# Tuning a Nanobody Against a YbaB/EbfC Family Protein

The starting design is a 112-residue nanobody (VHH) that modelling cannot place on its target with any confidence. That target is a YbaB/EbfC family DNA-binding protein from Pseudonocardiaceae.

Target sequence: MQNGTDDHDLGEMRETYERLADGIRKFRDELTDMRVTADSADGLVSATVSGRGELVELHIDPRVFHAPDSRRLAEQIMGTIRFAAGCARQDVFELAKPFLPPDAEIDRTDVDFDPSLHQLDRALGRTR

Starting nanobody: EVQLVESGGGLVQAGGSLRLSCVASGITSTFDVSAWYRQPPGNERDWVATIGDDVSRRADSVKGRFTVSRDNAKNTLYLQMNSLEPEDTATYYCWDKTGGIWGQGTLVTVSS

Predicted complex (target, then binder):
């Protein structure tokens, strides 16, 4: 005896949810693994940030201690971190684009929530 | 008016080195953010490296092998390429954010 259409419809809904969830998990995993490294021009400072802009690694070359200047070093560290974070924000936006509306703009996008919200809206038939 | 002209490309064997130059002709004090891109034969243009005032970043594929630098007195952007591999074969372009302009490109061919 064949199952009714209710069982078939539930199967389709489950598959749609699983596909959406898998896509979002993959995006989350790529974001978690993202590392963006920038270097100061003199090569004495290197900063690595996560996809969320959080500092993960900071390298300071021992040569800074040959002619110490704590103010200059602090400025280099801050500048290198800011540049890396800006690059990371751009990279995250590019990574998120497949899950965003085609007209999404980086300065108007919440990359933590908008990819999931857009995919859910599409699944509910609220957007093209 | 302002033009970007790349040079330094050529044929090199794998493991070799090349230094590319990009000279801005015309009057400009506007090397703010500059970049190198490359276009492998038959493919899309790929980002290679970006340099700002006192900072830089490179694509993962060239990290440890390529170094971007610039000499503002000469209005010149450089790309030092070491440990070249056949996969680095491409036309290399410089780009400058302020002018929003591209150079004409310089061909790099890396033989096995």
């Amino acid at each position: 005896m064949q199952n009714g259409t209710d069982d078939h419809d539930l199967g389709e809904m489950r598959e749609t949810y699983e596909r959406l969830a898998d896509g979002i998990r993959k995006f989350r995993d790529e974001l978690t693994d993202m590392r963006v490294t920038a270097d100061s021009a003199d090569g004495l400072v290197s900063a690595t940030v996560s996809g969320r802009g959080e500092l993960v690694e900071l390298h300071i070359d021992p040569r800074v201690f040959h002619a110490p200047d704590s103010r200059r070093l602090a400025e280099q560290i801050m500048g290198t971190i800011r540049f890396a974070a800006g690059c990371a924000r751009q990279d995250v936006f590019e990574l998120a684009k497949p899950f965003l509306p085609p007209d999404a703009e980086i300065d108007r996008t919440d990359v933590d929530f908008d990819p999931s919200l857009h995919q859910l809206d599409r699944a509910l038939g609220r957007t093209r | 008016e302002v033009q970007l002209v790349e040079s330094g490309g050529g044929l090199v064997q794998a493991g070799g080195s090349l230094r590319l130059s990009c000279v801005a002709s015309g009057i400009t004090s506007t090397f703010d953010v500059s970049a190198w891109y490359r276009q492998p034969p038959g493919n899309e243009r790929d980002w290679v490296a970006t340099i700002g005032d006192d900072v830089s970043r490179r694509a993962d594929s060239v990290k440890g092998r390529f170094t971007v630098s610039r000499d503002n007195a000469k209005n010149t952007l450089y790309l030092q390429m070491n440990s070249l591999e056949p996969e680095d074969t491409a036309t290399y372009y410089c780009w400058d954010k302020t002018g929003g302009i591209w150079g004409q490109g310089t061909l790099v061919t890396v033989s096995s």

Nothing here is measured experimentally; structures and binding effects are all computational predictions. Each round is compared with the parent sequence, meaning the best design so far. Replacements are always in the binder, and residues are numbered sequentially along each chain, without an antibody numbering scheme.

## Round 1: S56V

Does S56V, in the binder's CDR2 loop, improve or worsen binding?

Result: It greatly improves predicted binding, and Val56 joins the parent sequence.

With serine there is no reliable pose. Val56 rests against the target's Asp39, a strand residue, and their backbones form a hydrogen bond. Serine has the same backbone groups, so the larger side chain may help by supporting that pairing.

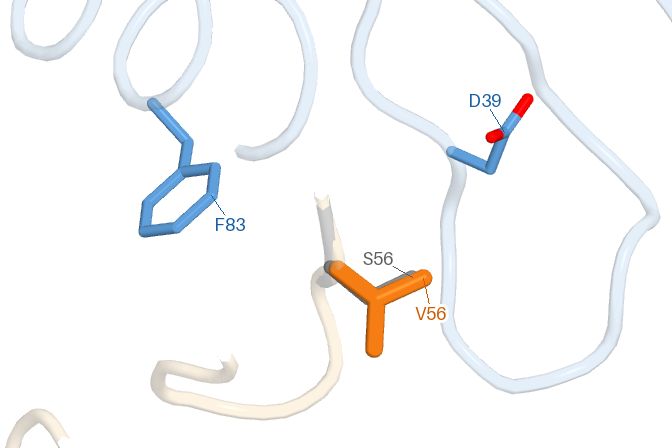
S56V with the old side chain in gray, the new one in orange, and target residues Asp39 and Phe83 in blue. The close-ups each come from a single predicted structure, whose polar contacts are dashed; a bond that most other predictions lack is treated as absent in the text.

## Round 2: R57K

Which direction does binding move with R57K, next along CDR2?

Result: Sharply downward in the prediction, so the parent sequence stays.

Binder Arg57 lies against the target's Val36 and Cys87 and forms a salt bridge with Asp91. Lysine keeps the positive charge, yet the binder loses its well-defined position. Arginine's longer reach or broad guanidinium group may be what matters.

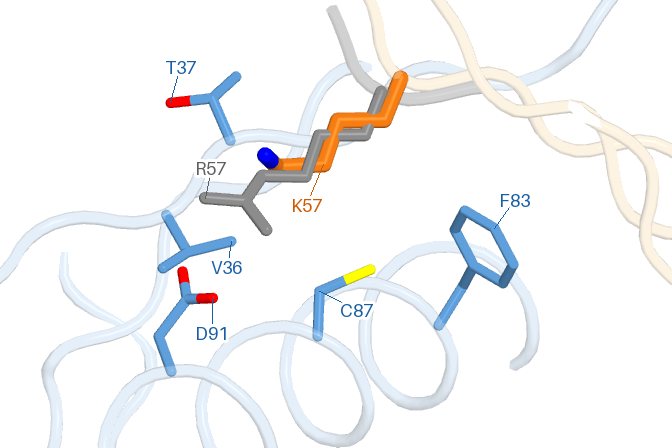
R57K beside target residues Val36, Cys87 and Asp91.

## Round 3: G52R and D54G

What do the CDR2 replacements G52R and D54G do to binding?

Result: They leave predicted binding about the same, and neither is kept.

Binder Gly52 only grazes the target's Phe83, whereas Arg52 packs against it. Gly54 preserves the backbone hydrogen bond that Asp54 makes with target Ala41, and binder Val56 switches its packing from Asp39 to Ala41. The replacements could each be neutral or could cancel out.

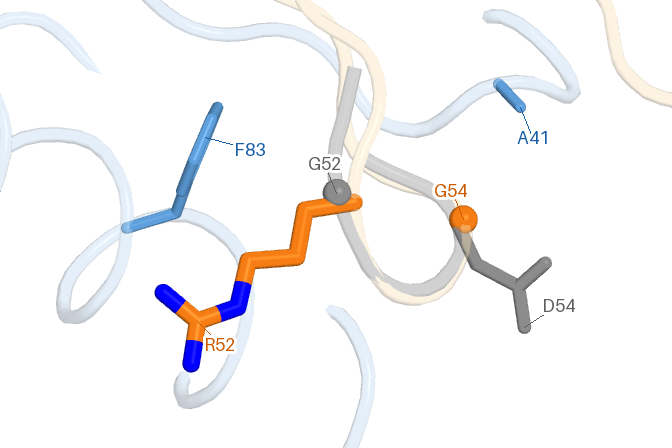
G52R and D54G with target residues Ala41 and Phe83.

## Round 4: G52K

Is binding better or worse with G52K?

Result: It is predicted to be better, and Lys52 is carried forward.

Lysine turns glycine's marginal contact with target Phe83 into packing, plausibly by laying its hydrocarbon stretch against the ring. Arginine also reaches Phe83, but its pairing with D54G prevents a clean comparison, and contact alone may not be enough.

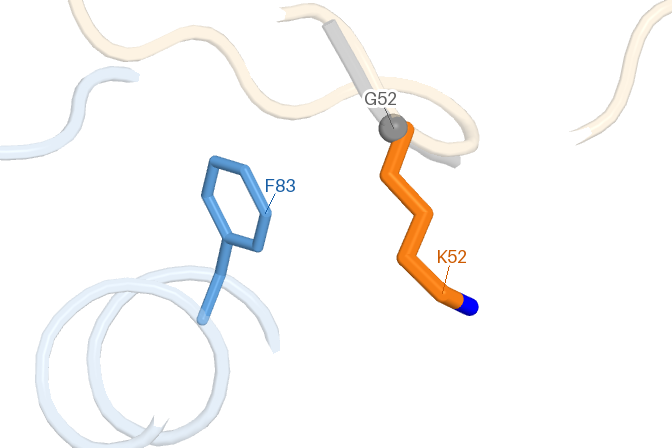
G52K next to the target's Phe83.

## Round 5: R57P

Which way does R57P move binding?

Result: Far downward, by computation. Arg57 stays.

Arginine's contacts with target Val36, Cys87 and Asp91 give way to a complex with no dependable arrangement. Proline is short and uncharged and restricts the backbone, any of which could contribute.

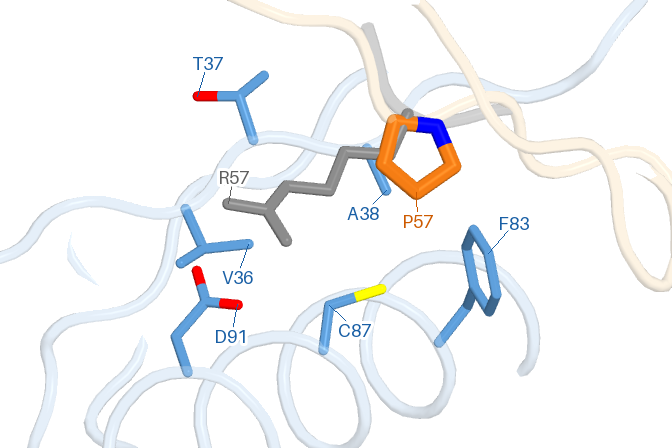
R57P laid onto the parent sequence's pose, with target residues Val36, Cys87 and Asp91.

## Round 6: D54E

What effect does D54E have on binding?

Result: Modelled binding is essentially unchanged, so Asp54 remains.

Glutamate extends the acidic side chain by one carbon and makes the same hydrogen bond to Ala41, in a target loop. That bond joins two backbones, which probably explains the tolerance.

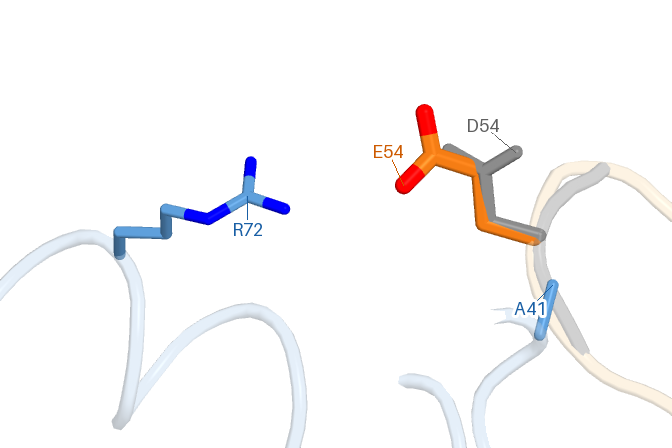
D54E with target residues Ala41 and Arg72.

## Round 7: T50I and R57Y

Do T50I and R57Y, both in CDR2, help or hurt binding?

Result: They hurt predicted binding badly and are dropped.

In the parent sequence, Thr50 meets target Phe83 while Arg57 pairs with Asp91. The variant cannot be placed reliably. Tyrosine has no positive charge to offer Asp91, making it the likelier cause, but isoleucine's share is unknown.

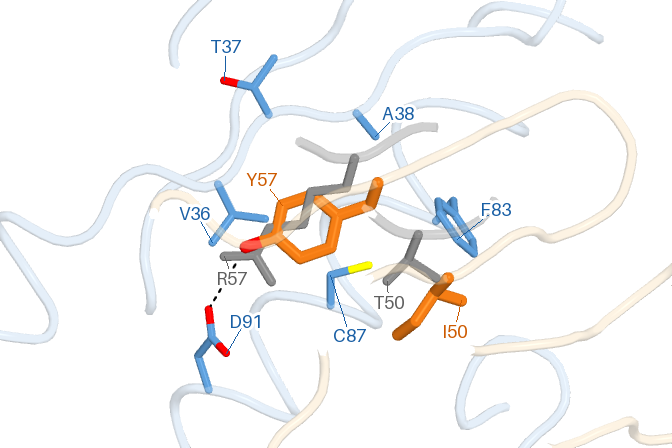
T50I and R57Y near target residues Val36, Phe83, Cys87 and Asp91.

## Round 8: D54S and V56A

Where does binding go with D54S and V56A?

Result: Steeply downward in the model, leaving the parent sequence as it is.

Both backbone hydrogen bonds, to target Ala41 and Asp39, survive. What disappears is the packing that Val56 makes against Ala41 in the current parent sequence. Alanine may be too small, as serine seems to be at that position, although D54S could also contribute.

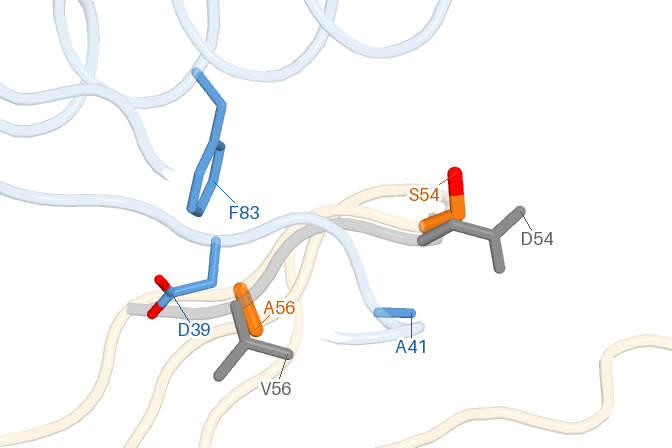
D54S and V56A with target residues Asp39, Ala41 and Phe83.

## Round 9: V55I and R57F

How do V55I and R57F affect binding?

Result: They severely impair computed binding, and neither is retained.

Binder Val55, also in CDR2, normally sits against the target's helical residues Thr80 and Phe83. With these replacements, no convincing pose emerges. Phenylalanine cannot reproduce Arg57's salt bridge, a plausible explanation, but this round does not isolate it from V55I.

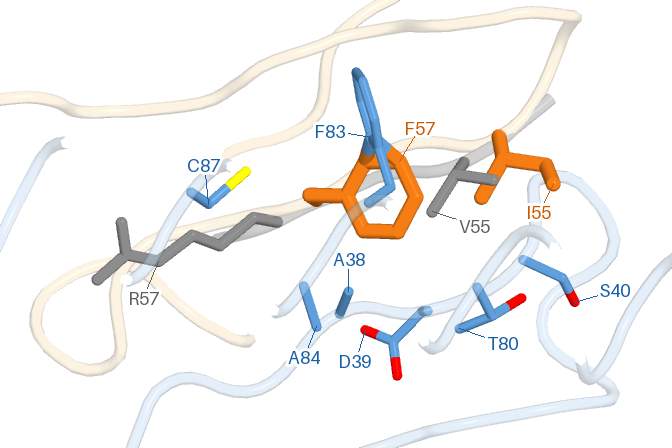
V55I and R57F among target residues Asp39, Thr80, Phe83 and Cys87.

## Round 10: R57L

Does R57L strengthen or weaken binding?

Result: It is predicted to weaken it greatly, so Arg57 remains.

Leucine might seem suited to target Val36 and Cys87, the nonpolar residues that arginine touches, yet the binder's placement becomes uncertain. Hydrophobic character alone appears insufficient in a spot that also offers the negative charge of Asp91.

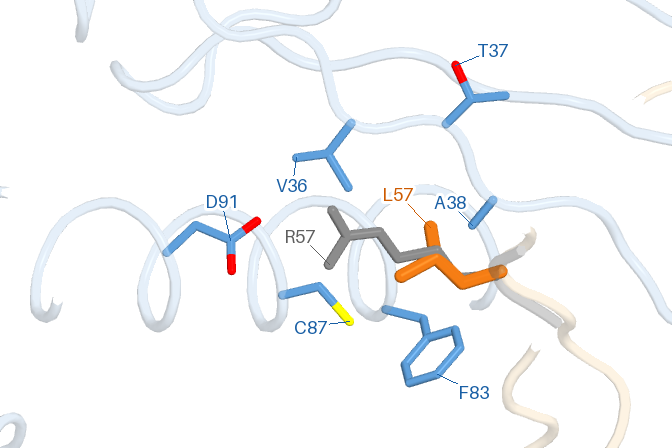
R57L alongside target residues Val36, Cys87 and Asp91.

## Round 11: T50Y

In which direction does T50Y take binding?

Result: Nowhere much; the prediction stays flat and Thr50 is kept.

Like threonine, Tyr50 contacts target Phe83. It also reaches Phe113 and hydrogen-bonds to the backbone of Asp112. The pose shifts, bringing binder Tyr37 against target Leu117 and Leu120, and binder Arg57 against Phe83. These added contacts do not explain the neutral outcome.

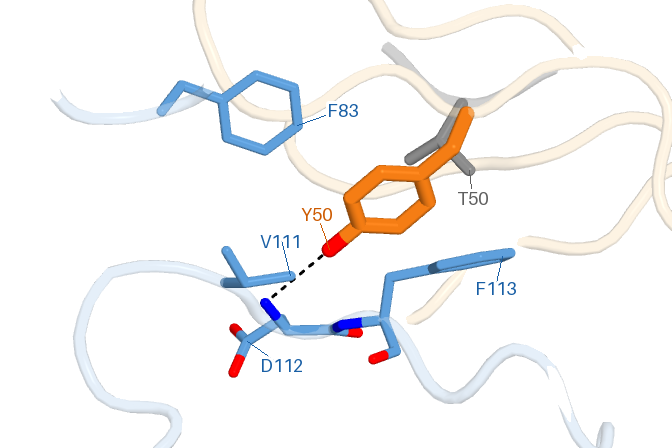
T50Y with the old binder laid onto the new pose, showing target residues Phe83, Asp112 and Phe113.

## Round 12: R57K

What does R57K do to binding now that the binder carries Lys52?

Result: It strongly impairs predicted binding and is again set aside.

This time the pose is clear enough to read. Lys57 retains arginine's packing against target Val36 and Cys87 but lacks the salt bridge to Asp91. This is the most direct suggestion that the charge must be positioned to pair with Asp91.

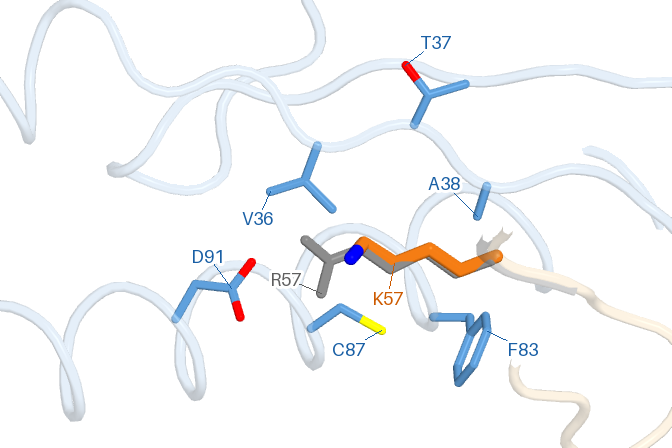
R57K with target residues Val36, Phe83, Cys87 and Asp91.

## Round 13: V56T and R58M

Do V56T and R58M improve or worsen binding?

Result: They worsen it in the model, and the parent sequence stands.

Thr56 keeps the backbone pairing with target Asp39 and adds a hydrogen bond to that residue's backbone, but loses valine's packing against Ala41. Binder Arg58, in CDR2, forms a salt bridge with Asp39, whereas Met58 makes no lasting target contact. Either loss could matter.

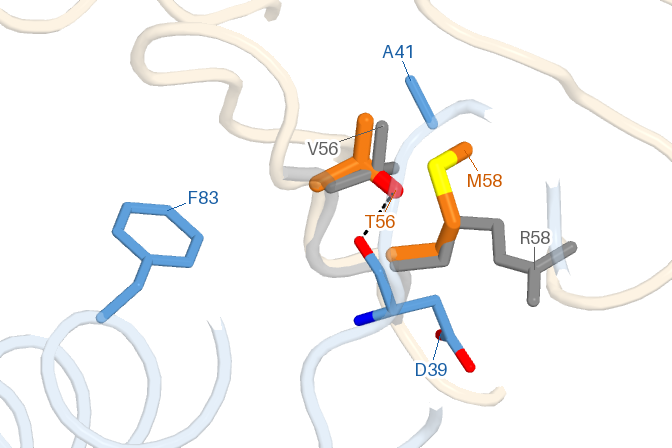
V56T and R58M beside target residues Asp39, Ala41 and Phe83.

## Round 14: V56T

Which way does binding move with V56T alone?

Result: It is predicted to hold level, so Val56 stays.

Threonine, branched like valine, preserves both the backbone bond to target Asp39 and the packing against Ala41. That points to R58M, and its lost salt bridge, as the probable source of the previous round's decline.

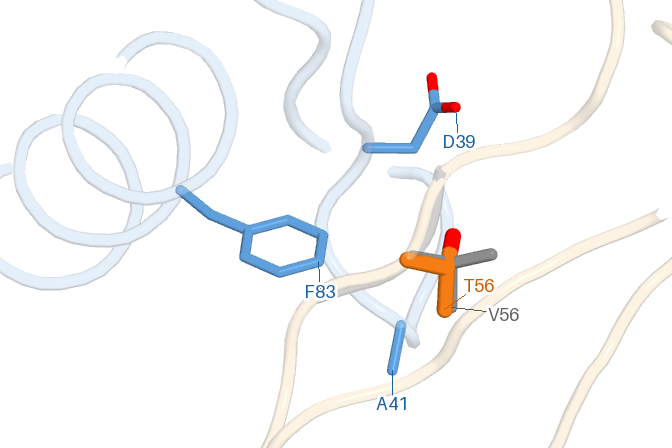
V56T near target residues Asp39, Ala41 and Phe83.

## Round 15: V56H

What does V56H do to binding?

Result: It leaves computed binding about where it is and is not adopted.

His56 maintains the backbone hydrogen bond with target Asp39 and leans on that residue instead of Ala41. Since valine, threonine and histidine fare alike, enough bulk to pack nearby may matter more than exact shape.

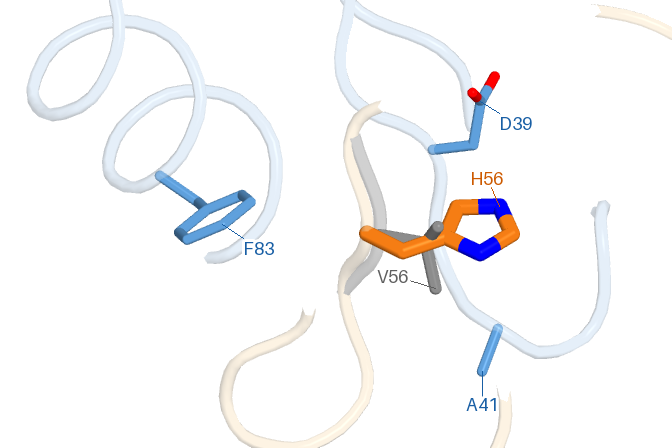
V56H with target residues Asp39, Ala41 and Phe83.

## Round 16: T28G and V55Y

Is binding better or worse with T28G and V55Y?

Result: Better, according to the prediction, and both enter the parent sequence.

Tyr55 keeps valine's contacts with target Thr80 and Phe83 and extends to Gly79. Lacking a side chain, glycine can leave room on a helix for an aromatic ring. Binder position 28, in CDR1, has no persistent target contact before or after. V55Y is therefore the likelier contributor, though neither replacement is tested alone.

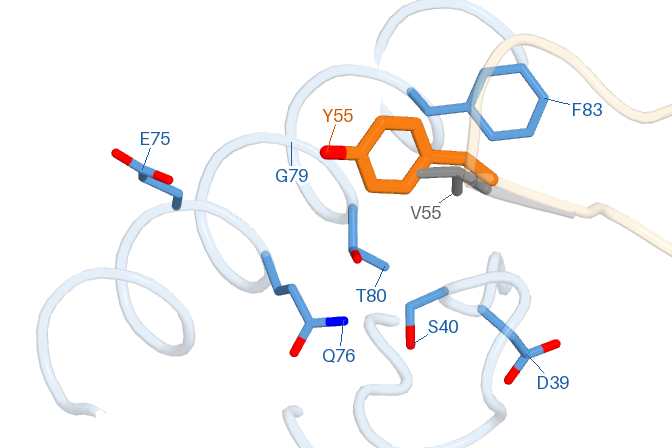
V55Y beside target residues Gly79, Thr80 and Phe83.

## The resulting design: T28G, G52K, V55Y and S56V

The best design overall comes from round 16. It is predicted to bind far better than the starting nanobody, with moderate confidence in the modelled interface.

Final sequence: EVQLVESGGGLVQAGGSLRLSCVASGIGSTFDVSAWYRQPPGNERDWVATIKDDYVRRADSVKGRFTVSRDNAKNTLYLQMNSLEPEDTATYYCWDKTGGIWGQGTLVTVSS

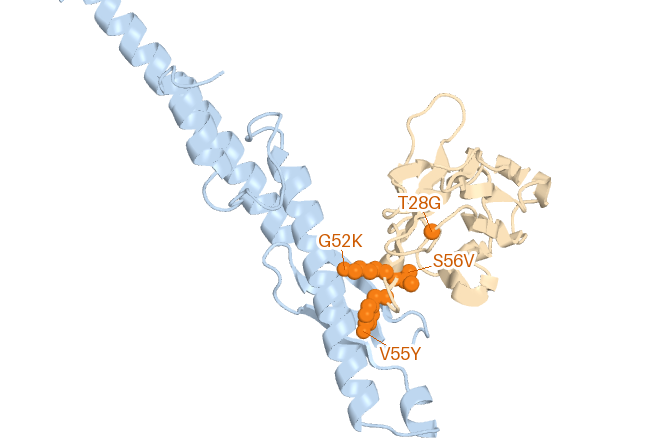
The whole final complex, with the target in pale blue, the binder in pale orange, and side chains that differ from the start as orange spheres.

## What this target wants from a binder

The predictions favor an interface carried by CDR2, which pairs backbones with the target around Asp39 and Ala41 and sets side chains against its helical surface. The clearest preference is arginine at binder position 57, lying against target Val36 and Cys87 and reaching Asp91. Binder Arg58 appears to supply another useful salt bridge, to Asp39.

Around target Phe83, the models favor a long lysine at binder position 52 and probably an aromatic tyrosine at 55. Position 56 accepts valine, threonine or histidine, each large enough to pack beside the backbone pairing. Position 54 works through its backbone and takes aspartate or glutamate equally well.

The predictions argue against replacing Arg57, even with lysine, and more tentatively against removing the charge at 58 or shrinking 56 to serine or alanine. They also caution against chasing contacts for their own sake, since Tyr50 touches more of the target with no expected gain in binding.